Designing a minibinder against an ArsR-type protein

A helical phenylalanine, with valine, threonine and isoleucine beside it, marks a largely hydrophobic site on the HTH arsR-type domain-containing protein of Anaerolinea thermolimosa. Against it we have a helical minibinder of 94 residues. Every structure and every effect on binding described here is computed rather than measured.

Target sequence: MITFMDANISSEPVAISTLSVFFDAIGQPTRLKILLTIGKGEACVCHLESRLGIRQAVISQHLMVLRDIQLVEAERSGRNIFYHLTHPEIIEPIIRLGEILGIPAEELLSLSQKPYPGCPCPQCNPSENPLLSCARKPSEPNHTHSS

Starting binder: SKLAKMRARLQLKNSFKFMKNIKILRRANPGVSEEEVRAYAREHLAMLESIKNLSLKEMRRRHKKFMKKFHKKNFKDPAALKEAEAAAAAGDNQ

In silico complex, binder last:
């Protein structure tokens, strides 16, 4: 009888279990799309919502998973929170795996291209149009200007 | 099991934290060889193996202790460390 004598003891090598957990984390379709959309730059939640067509609440849940394992970090810039990859070098291996599967690199790299048409985020819509702003605040007065 | 999954996630988090410090090391000591970096990675992996079945609390404590020793050995100049940490944060966020 072969038993794992205690369900709380693992014989799996850490190298295997670490890679397995990593692939589980990034293999979920929404999280994979989030990683590719952030790419080697940064993205806020409303950009991710706009680019991916996924509600912000769902995006935020997946970002919490990625943040918990230290794969993404958040940085505040003004009224916005931007996410970036702590290890953007993971993108190249993902692209190369895709190529082995017959997926052209540009199909995956296009997710991180900016601007994305109609996206209200500060990077895609740097204008002062408050109807398109992700971080709409009541304290942003529209003062008359001299010009 | 749930605990086994939680331990594995913690080890992944510990691996990413360690690799962030390798990036800092490369900036603080650009002359570090790839052989030396691989040796550090093997040492870290061996430590992760030694703690993989401990409580989550003890795993965190042991990793923190390892990282303190890593820092003490590799970042003997506090000014150089602060400069490398700042450069790593700016470069990673730019």
């Amino acid at each position: 009888m072969i038993t794992f004598m205690d369900a709380n003891i693992s014989s799996e090598p850490v190298a295997i279990s670490t890679l397995s957990v990593f692939f589980d984390a990034i293999g979920q379709p929404t999280r994979l799309k989030i990683l590719l959309t952030i790419g080697k730059g940064e993205a806020c939640v409303c950009h991710l919502e706009s680019r991916l067509g996924i509600r912000q609440a769902v995006i935020s849940q997946h970002l919490m998973v990625l943040r918990d394992i230290q794969l993404v970090e958040a940085e505040r810039s003004g009224r916005n929170i931007f996410y970036h990859l702590t290890h953007p070098e993971i993108i190249e291996p993902i692209i190369r795996l895709g190529e082995i599967l017959g997926i052209p690199a540009e199909e995956l790299l296009s997710l991180s291209q900016k601007p994305y048409p109609g996206c209200p985020c500060p990077q895609c819509n740097p204008s002062e149009n408050p109807l398109l702003s992700c971080a709409r605040k009541p304290s942003e007065p529209n003062h008359t200007h001299s010009s | 099991s749930k605990l086994a999954k939680m331990r594995a996630r913690l080890q992944l988090k510990n691996s990413f934290k360690f690799m962030k410090n390798i990036k800092i090391l490369r900036r603080a000591n650009p002359g570090v060889s790839e052989e030396e970096v691989r040796a550090y990675a093997r040492e870290h992996l061996a430590m992760l193996e030694s703690i993989k079945n401990l409580s989550l609390k003890e795993m965190r404590r042991r990793h923190k202790k390892f990282m303190k020793k890593f820092h003490k050995k590799n970042f003997k100049d506090p000014a150089a460390l602060k400069e490398a940490e700042a450069a790593a944060a700016a470069g990673d966020n730019q």

On the binder's first helix, L12 rests against that patch, made of target T18, V21, F22 and I69. Further along, binder F16 reaches target L71 and H87, while binder K20 and K23 form salt bridges with target E73 and E89. The second helix covers target V14. Mutations always refer to the binder, and each trial is built on and compared with the working design, the best so far.

Trial 1. With L12M, K20Q and E49S, the design ranks far lower. Its placement on the target is too uncertain to read new contacts, so we know only what is replaced: the leucine on the hydrophobic patch, the lysine paired with target E73, and a glutamate that hydrogen-bonds to the backbone of target V14. Glutamine lacks the charge and serine the reach, but any of the three mutations could be responsible. The starting design stays.

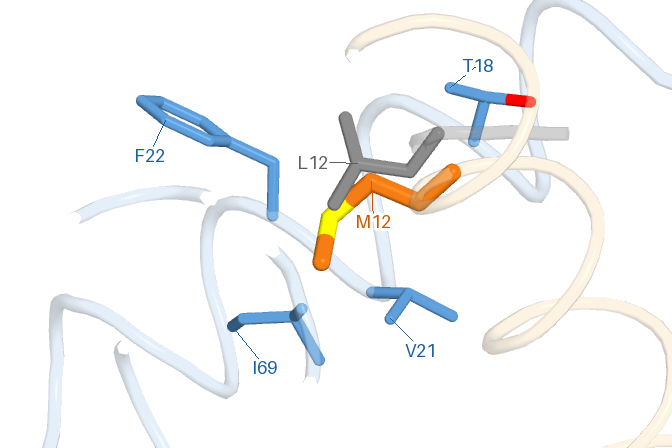
L12M beside target T18, V21, F22 and I69, with the old side chain gray, the new one orange and target residues blue. In every panel, a dashed line is a polar contact in that particular model; a bond that most other predictions lack is treated as absent in the text.

Trial 2. M6R, Q11S and E85K give a better predicted binder. Positions 6, on the first helix, and 85, on the fourth, have no lasting target contact before or after, and position 11 only grazes target V14 and T18 either way. Elsewhere, binder R9 settles against target V21, while binder E49 and K52 lose their packing with target P13 and V14, respectively. These shifts do not clearly explain the gain. All three mutations enter the working design.

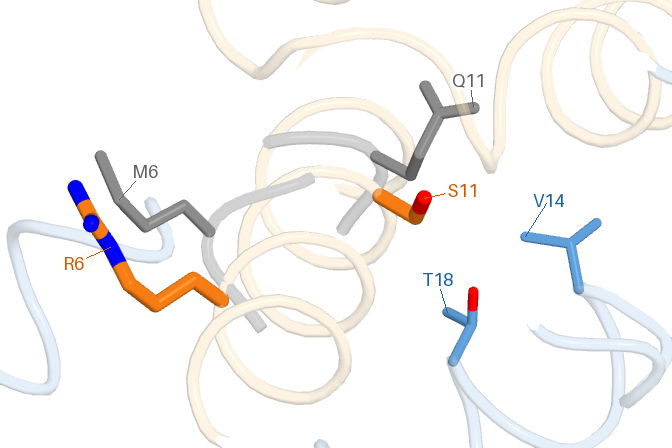
Q11S and M6R, with target V14 and T18.

Trial 3. After L12I, K20R and D92E, the modelled interface deteriorates sharply. Isoleucine meets the same target residues as leucine, although neighbouring contacts slip, including binder K13 with target I69. Arginine at 20 keeps the positive charge but loses the salt bridge to target E73, merely brushing target H87. Loop position 92 also loosens from target P88. Conservative substitutions can preserve chemistry while changing geometry, and none of these is kept.

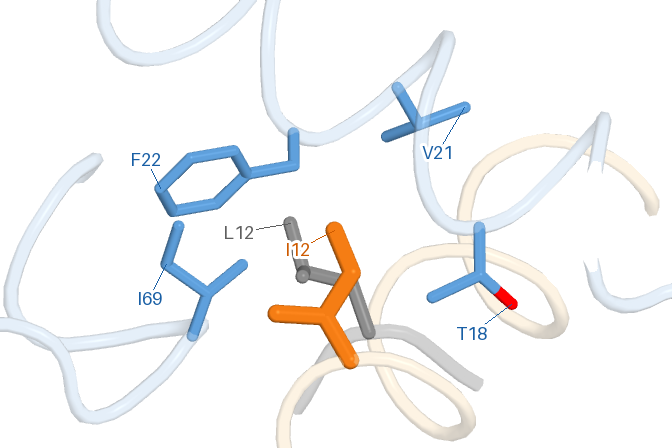
L12I among target T18, V21, F22 and I69.

Trial 4. L48H and S50P, both in the second helix, are expected to reduce affinity. The more polar histidine hardly engages target V14, where leucine sat snugly. Position 50 has no regular partner, but proline lacks a backbone NH and may distort the helix. That could explain why binder K52 loses its hydrogen bond to the backbone of target E12. Contacts with target N8 go too, and despite a new hydrogen bond from binder S11 to target T18, the pair is dropped.

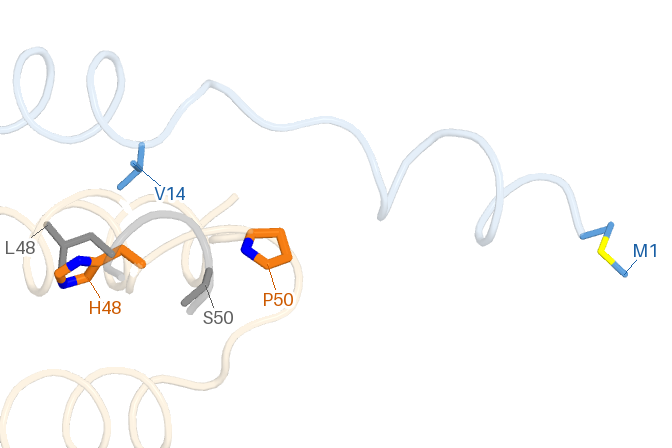
L48H and S50P, with target M1 and V14.

Trial 5. The combination of L3F, K13Y and K52H ranks much worse. Tyrosine still lies against target I69 and Q70, so the visible losses are along the target's N-terminal loop. Position 3 leaves target N8, and histidine at 52 trades the backbone hydrogen bond with target E12 for packing against target V14. Binder R7 and N53 also lose their bonds to the backbone of target N8 and S10. Release of this loop is a plausible cause, and the working design stands.

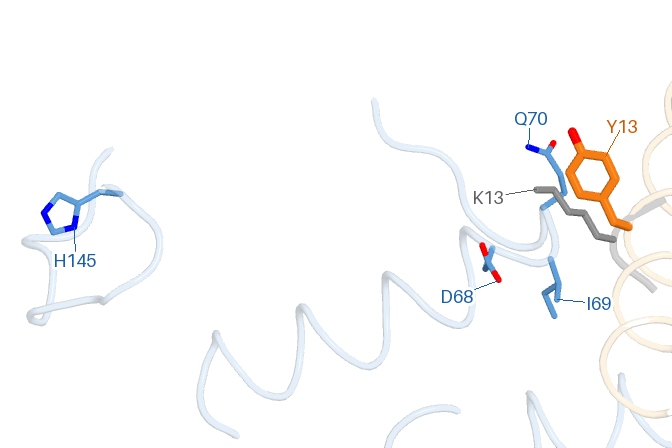
K13Y near target D68, I69 and Q70.

Trial 6. With F16M and A41E, the modelled interface improves. Methionine keeps the packing against target Q70, L71 and H87, and its backbone still hydrogen-bonds to that histidine, although the ring's contacts with target F22 and I69 are gone. A slimmer, flexible side chain may fit here more easily. Position 41, on the second helix, makes no persistent contact, but its contribution cannot be separated out. Both mutations are carried forward.

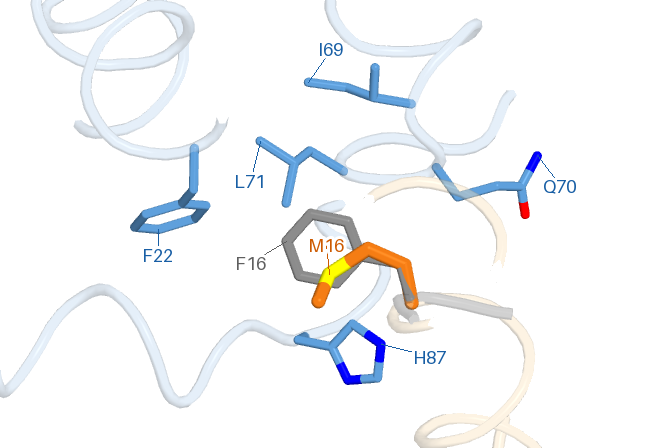
F16M with target F22, I69, Q70, L71 and H87.

Trial 7. R7Q, S11R and M16F make a far poorer predicted binder. Phenylalanine recovers its earlier contacts, and arginine at 11 reaches target V14 and hydrogen-bonds to target S17. However, the shorter glutamine at 7 gives up the backbone of target N8, and binder N53 lets go of target I9 and S10. The added contacts apparently do not make up for the loosened loop, or carry a cost of their own. The set is discarded.

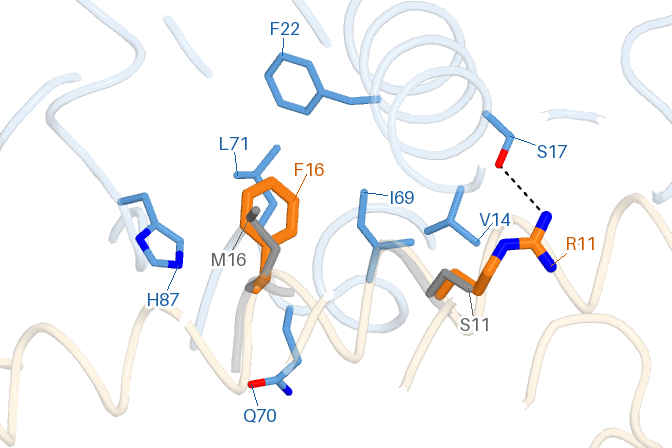
M16F and S11R, with target V14, S17, F22, L71 and H87.

Trial 8. A8L and L12T together rank lower. Leucine at 8, on the first helix, only skims target S17 and V21, as alanine did. Threonine at 12 holds target V21 and I69 but loses target T18 and F22, suggesting that a short, partly polar side chain covers the patch poorly. Binder R9 swaps target V21 for a salt bridge with target D68. Neither mutation is retained.

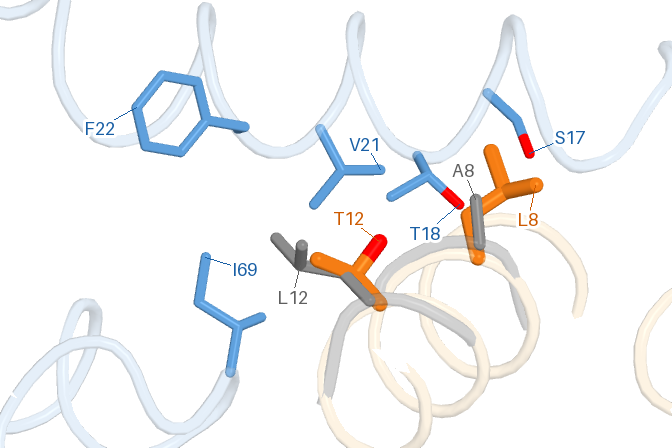
L12T and A8L beside target S17, T18, V21, F22 and I69.

Trial 9. Pairing L12I with L48F is expected to reduce affinity greatly. Isoleucine loses target T18 this time, while phenylalanine at 48 lies against target V14 as leucine did. Both trials containing L12I fare badly, so branching next to the backbone may suit this helical position poorly, though the mutation is not tested alone. The working design keeps both leucines.

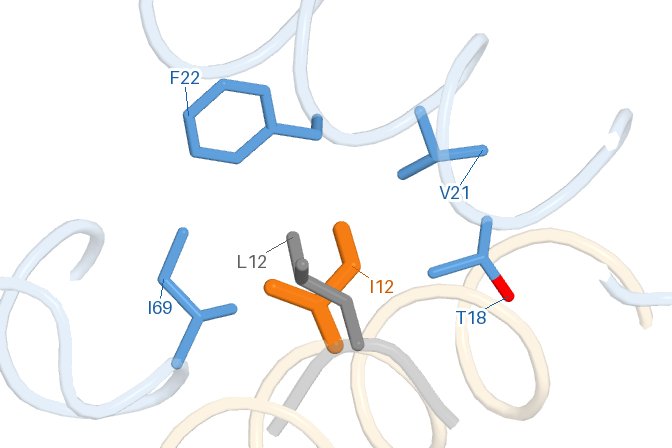
L12I facing target T18, V21, F22 and I69.

Trial 10. The variant carrying R7Q, S11L and M16L ranks worse. Leucine at 16 reproduces methionine's contacts, and leucine at 11 adds hydrophobic contact with target V14. Glutamine at 7 again fails to hold the backbone of target N8, and binder L45 loses target A15. Arginine is a long hydrogen-bond donor well suited to reaching a backbone carbonyl, so its removal is a reasonable suspect here and in trial 7. Nothing is carried forward.

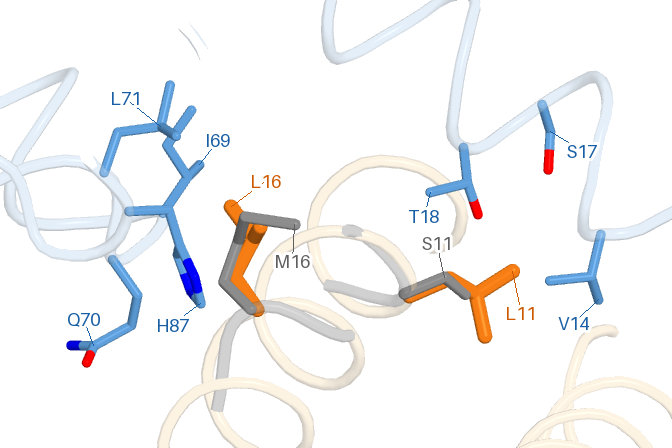
M16L and S11L, with target V14, T18, Q70, L71 and H87.

Trial 11. With K13N, K23F and N93S, the modelled interface deteriorates severely. Asparagine at 13 gains a hydrogen bond to the backbone of target D68 but stops packing against target I69, and loop position 93 loses only glancing contacts. The larger change is at 23, where lysine hydrogen-bonded to target H87 and the backbone of target T86 and paired with target E89. Phenylalanine can supply none of those bonds, which probably explains much of the drop. The working design is unchanged.

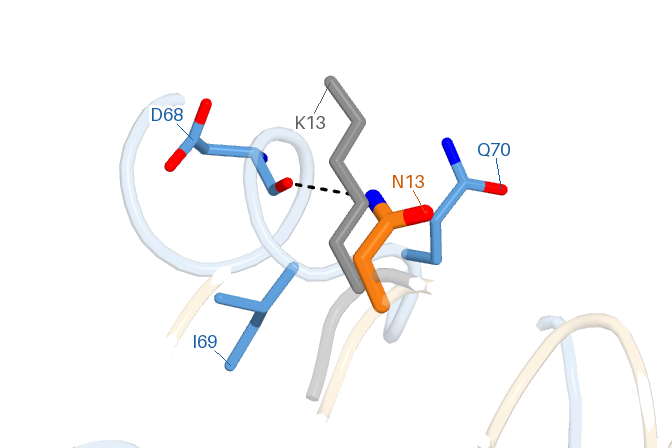
K13N beside target D68, I69 and Q70.

Trial 12. L45I, E49F and N93E leave the design ranking far lower. Isoleucine at 45 keeps target V14 but loses target A15. Phenylalanine at 49 also touches target V14, yet cannot accept the backbone hydrogen bond that glutamate did. Binder contacts with target N8, I9 and E12 weaken too, again pointing to the N-terminal loop, while position 93 had little contact to lose. All three are set aside.

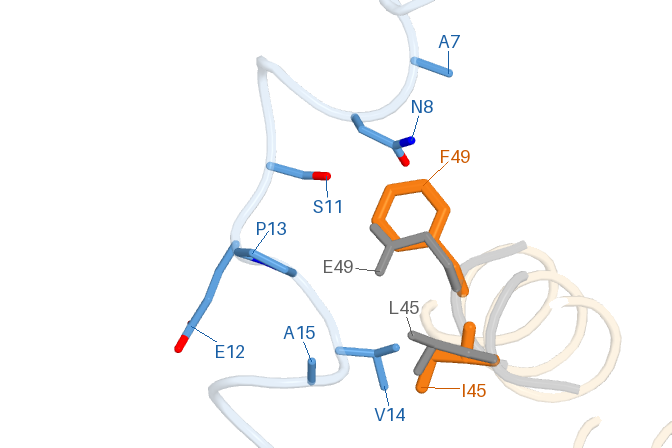
E49F and L45I, with target N8, E12, P13, V14 and A15.

Trial 13. With K13V, M19L and A89H, the design ranks about the same. The short valine keeps target I69 but gives up target D68 and Q70. In exchange, leucine at 19 sits more closely against target H87, and histidine at 89, on the fourth helix, hydrogen-bonds to target E75. Gains and losses may simply cancel, and the working design stays as it is.

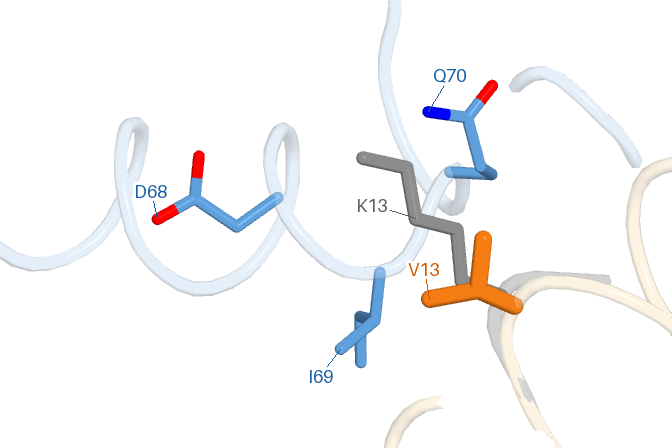
K13V near target D68, I69 and Q70.

Trial 14. The design with N29T, Y40K and F75I ranks higher. Positions 29 and 75 are in loops and 40 is on the second helix, and none has a consistent target contact before or after. Binder A8 closes onto target V21, while binder D92 loses its packing with target P88. The contacts offer little explanation, though an indirect effect through the binder's fold is possible. All three join the working design.

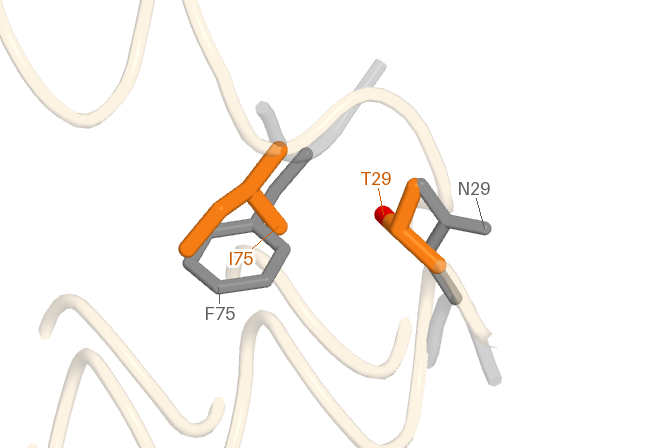
N29T and F75I, with no target residue near enough to be drawn.

Trial 15. L3T, R9M and S11E yield a poorer predicted binder. Methionine at 9 keeps target V21 and adds target I69, and glutamate at 11 meets target V14 and hydrogen-bonds to target S17. The smaller threonine at 3, however, loses target N8. As in trials 7 and 10, extra contact from position 11 comes alongside a loss at the start of the helix, so either could be to blame. These mutations are not adopted.

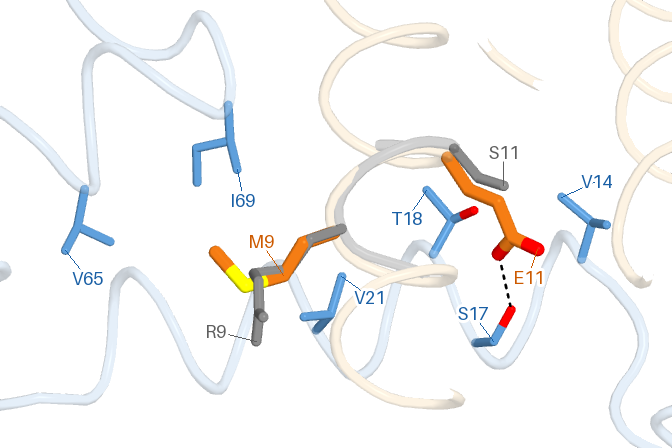
R9M and S11E, with target V14, S17, V21 and I69.

The best design overall comes from trial 14 and ranks far higher than the start, with a confidently predicted interface. It carries M6R, Q11S, F16M, N29T, Y40K, A41E, F75I and E85K.

Final binder: SKLAKRRARLSLKNSMKFMKNIKILRRATPGVSEEEVRAKEREHLAMLESIKNLSLKEMRRRHKKFMKKFHKKNIKDPAALKEAKAAAAAGDNQ

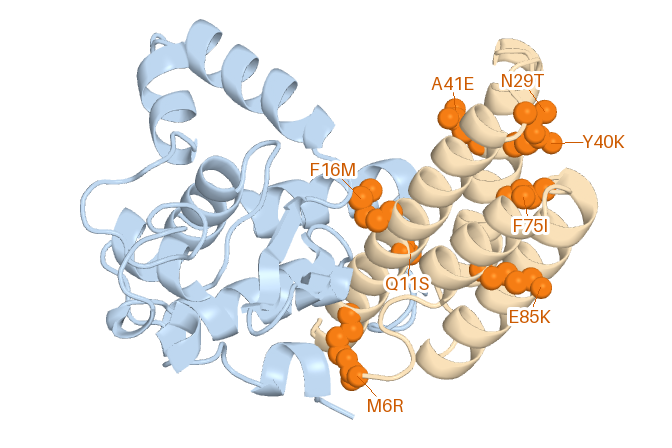
The whole final complex, with the target pale blue, the binder pale orange and side chains that differ from the start as orange spheres.

What this target wants has to be inferred, because every mutation comes with others and most of those retained make no direct contact. At the centre, the predictions favor leucine at binder position 12 on the patch around target F22, flexible methionine at 16 against target Q70, L71 and H87, and a small serine at 11. On one flank, they favor lysines at 20 and 23 for target E73 and E89. On the other, they favor binder L45 and L48 over target V14, binder L3 against target N8, and hydrogen bonds from binder R7, E49, K52 and N53 to the target backbone between N8 and V14. They argue against beta-branched residues at 12, proline in the second helix, and aromatic rings in place of the polar side chains at 23 and 49. Above all, they favor keeping hold of the target's N-terminal loop over trading that grip for extra contacts nearby.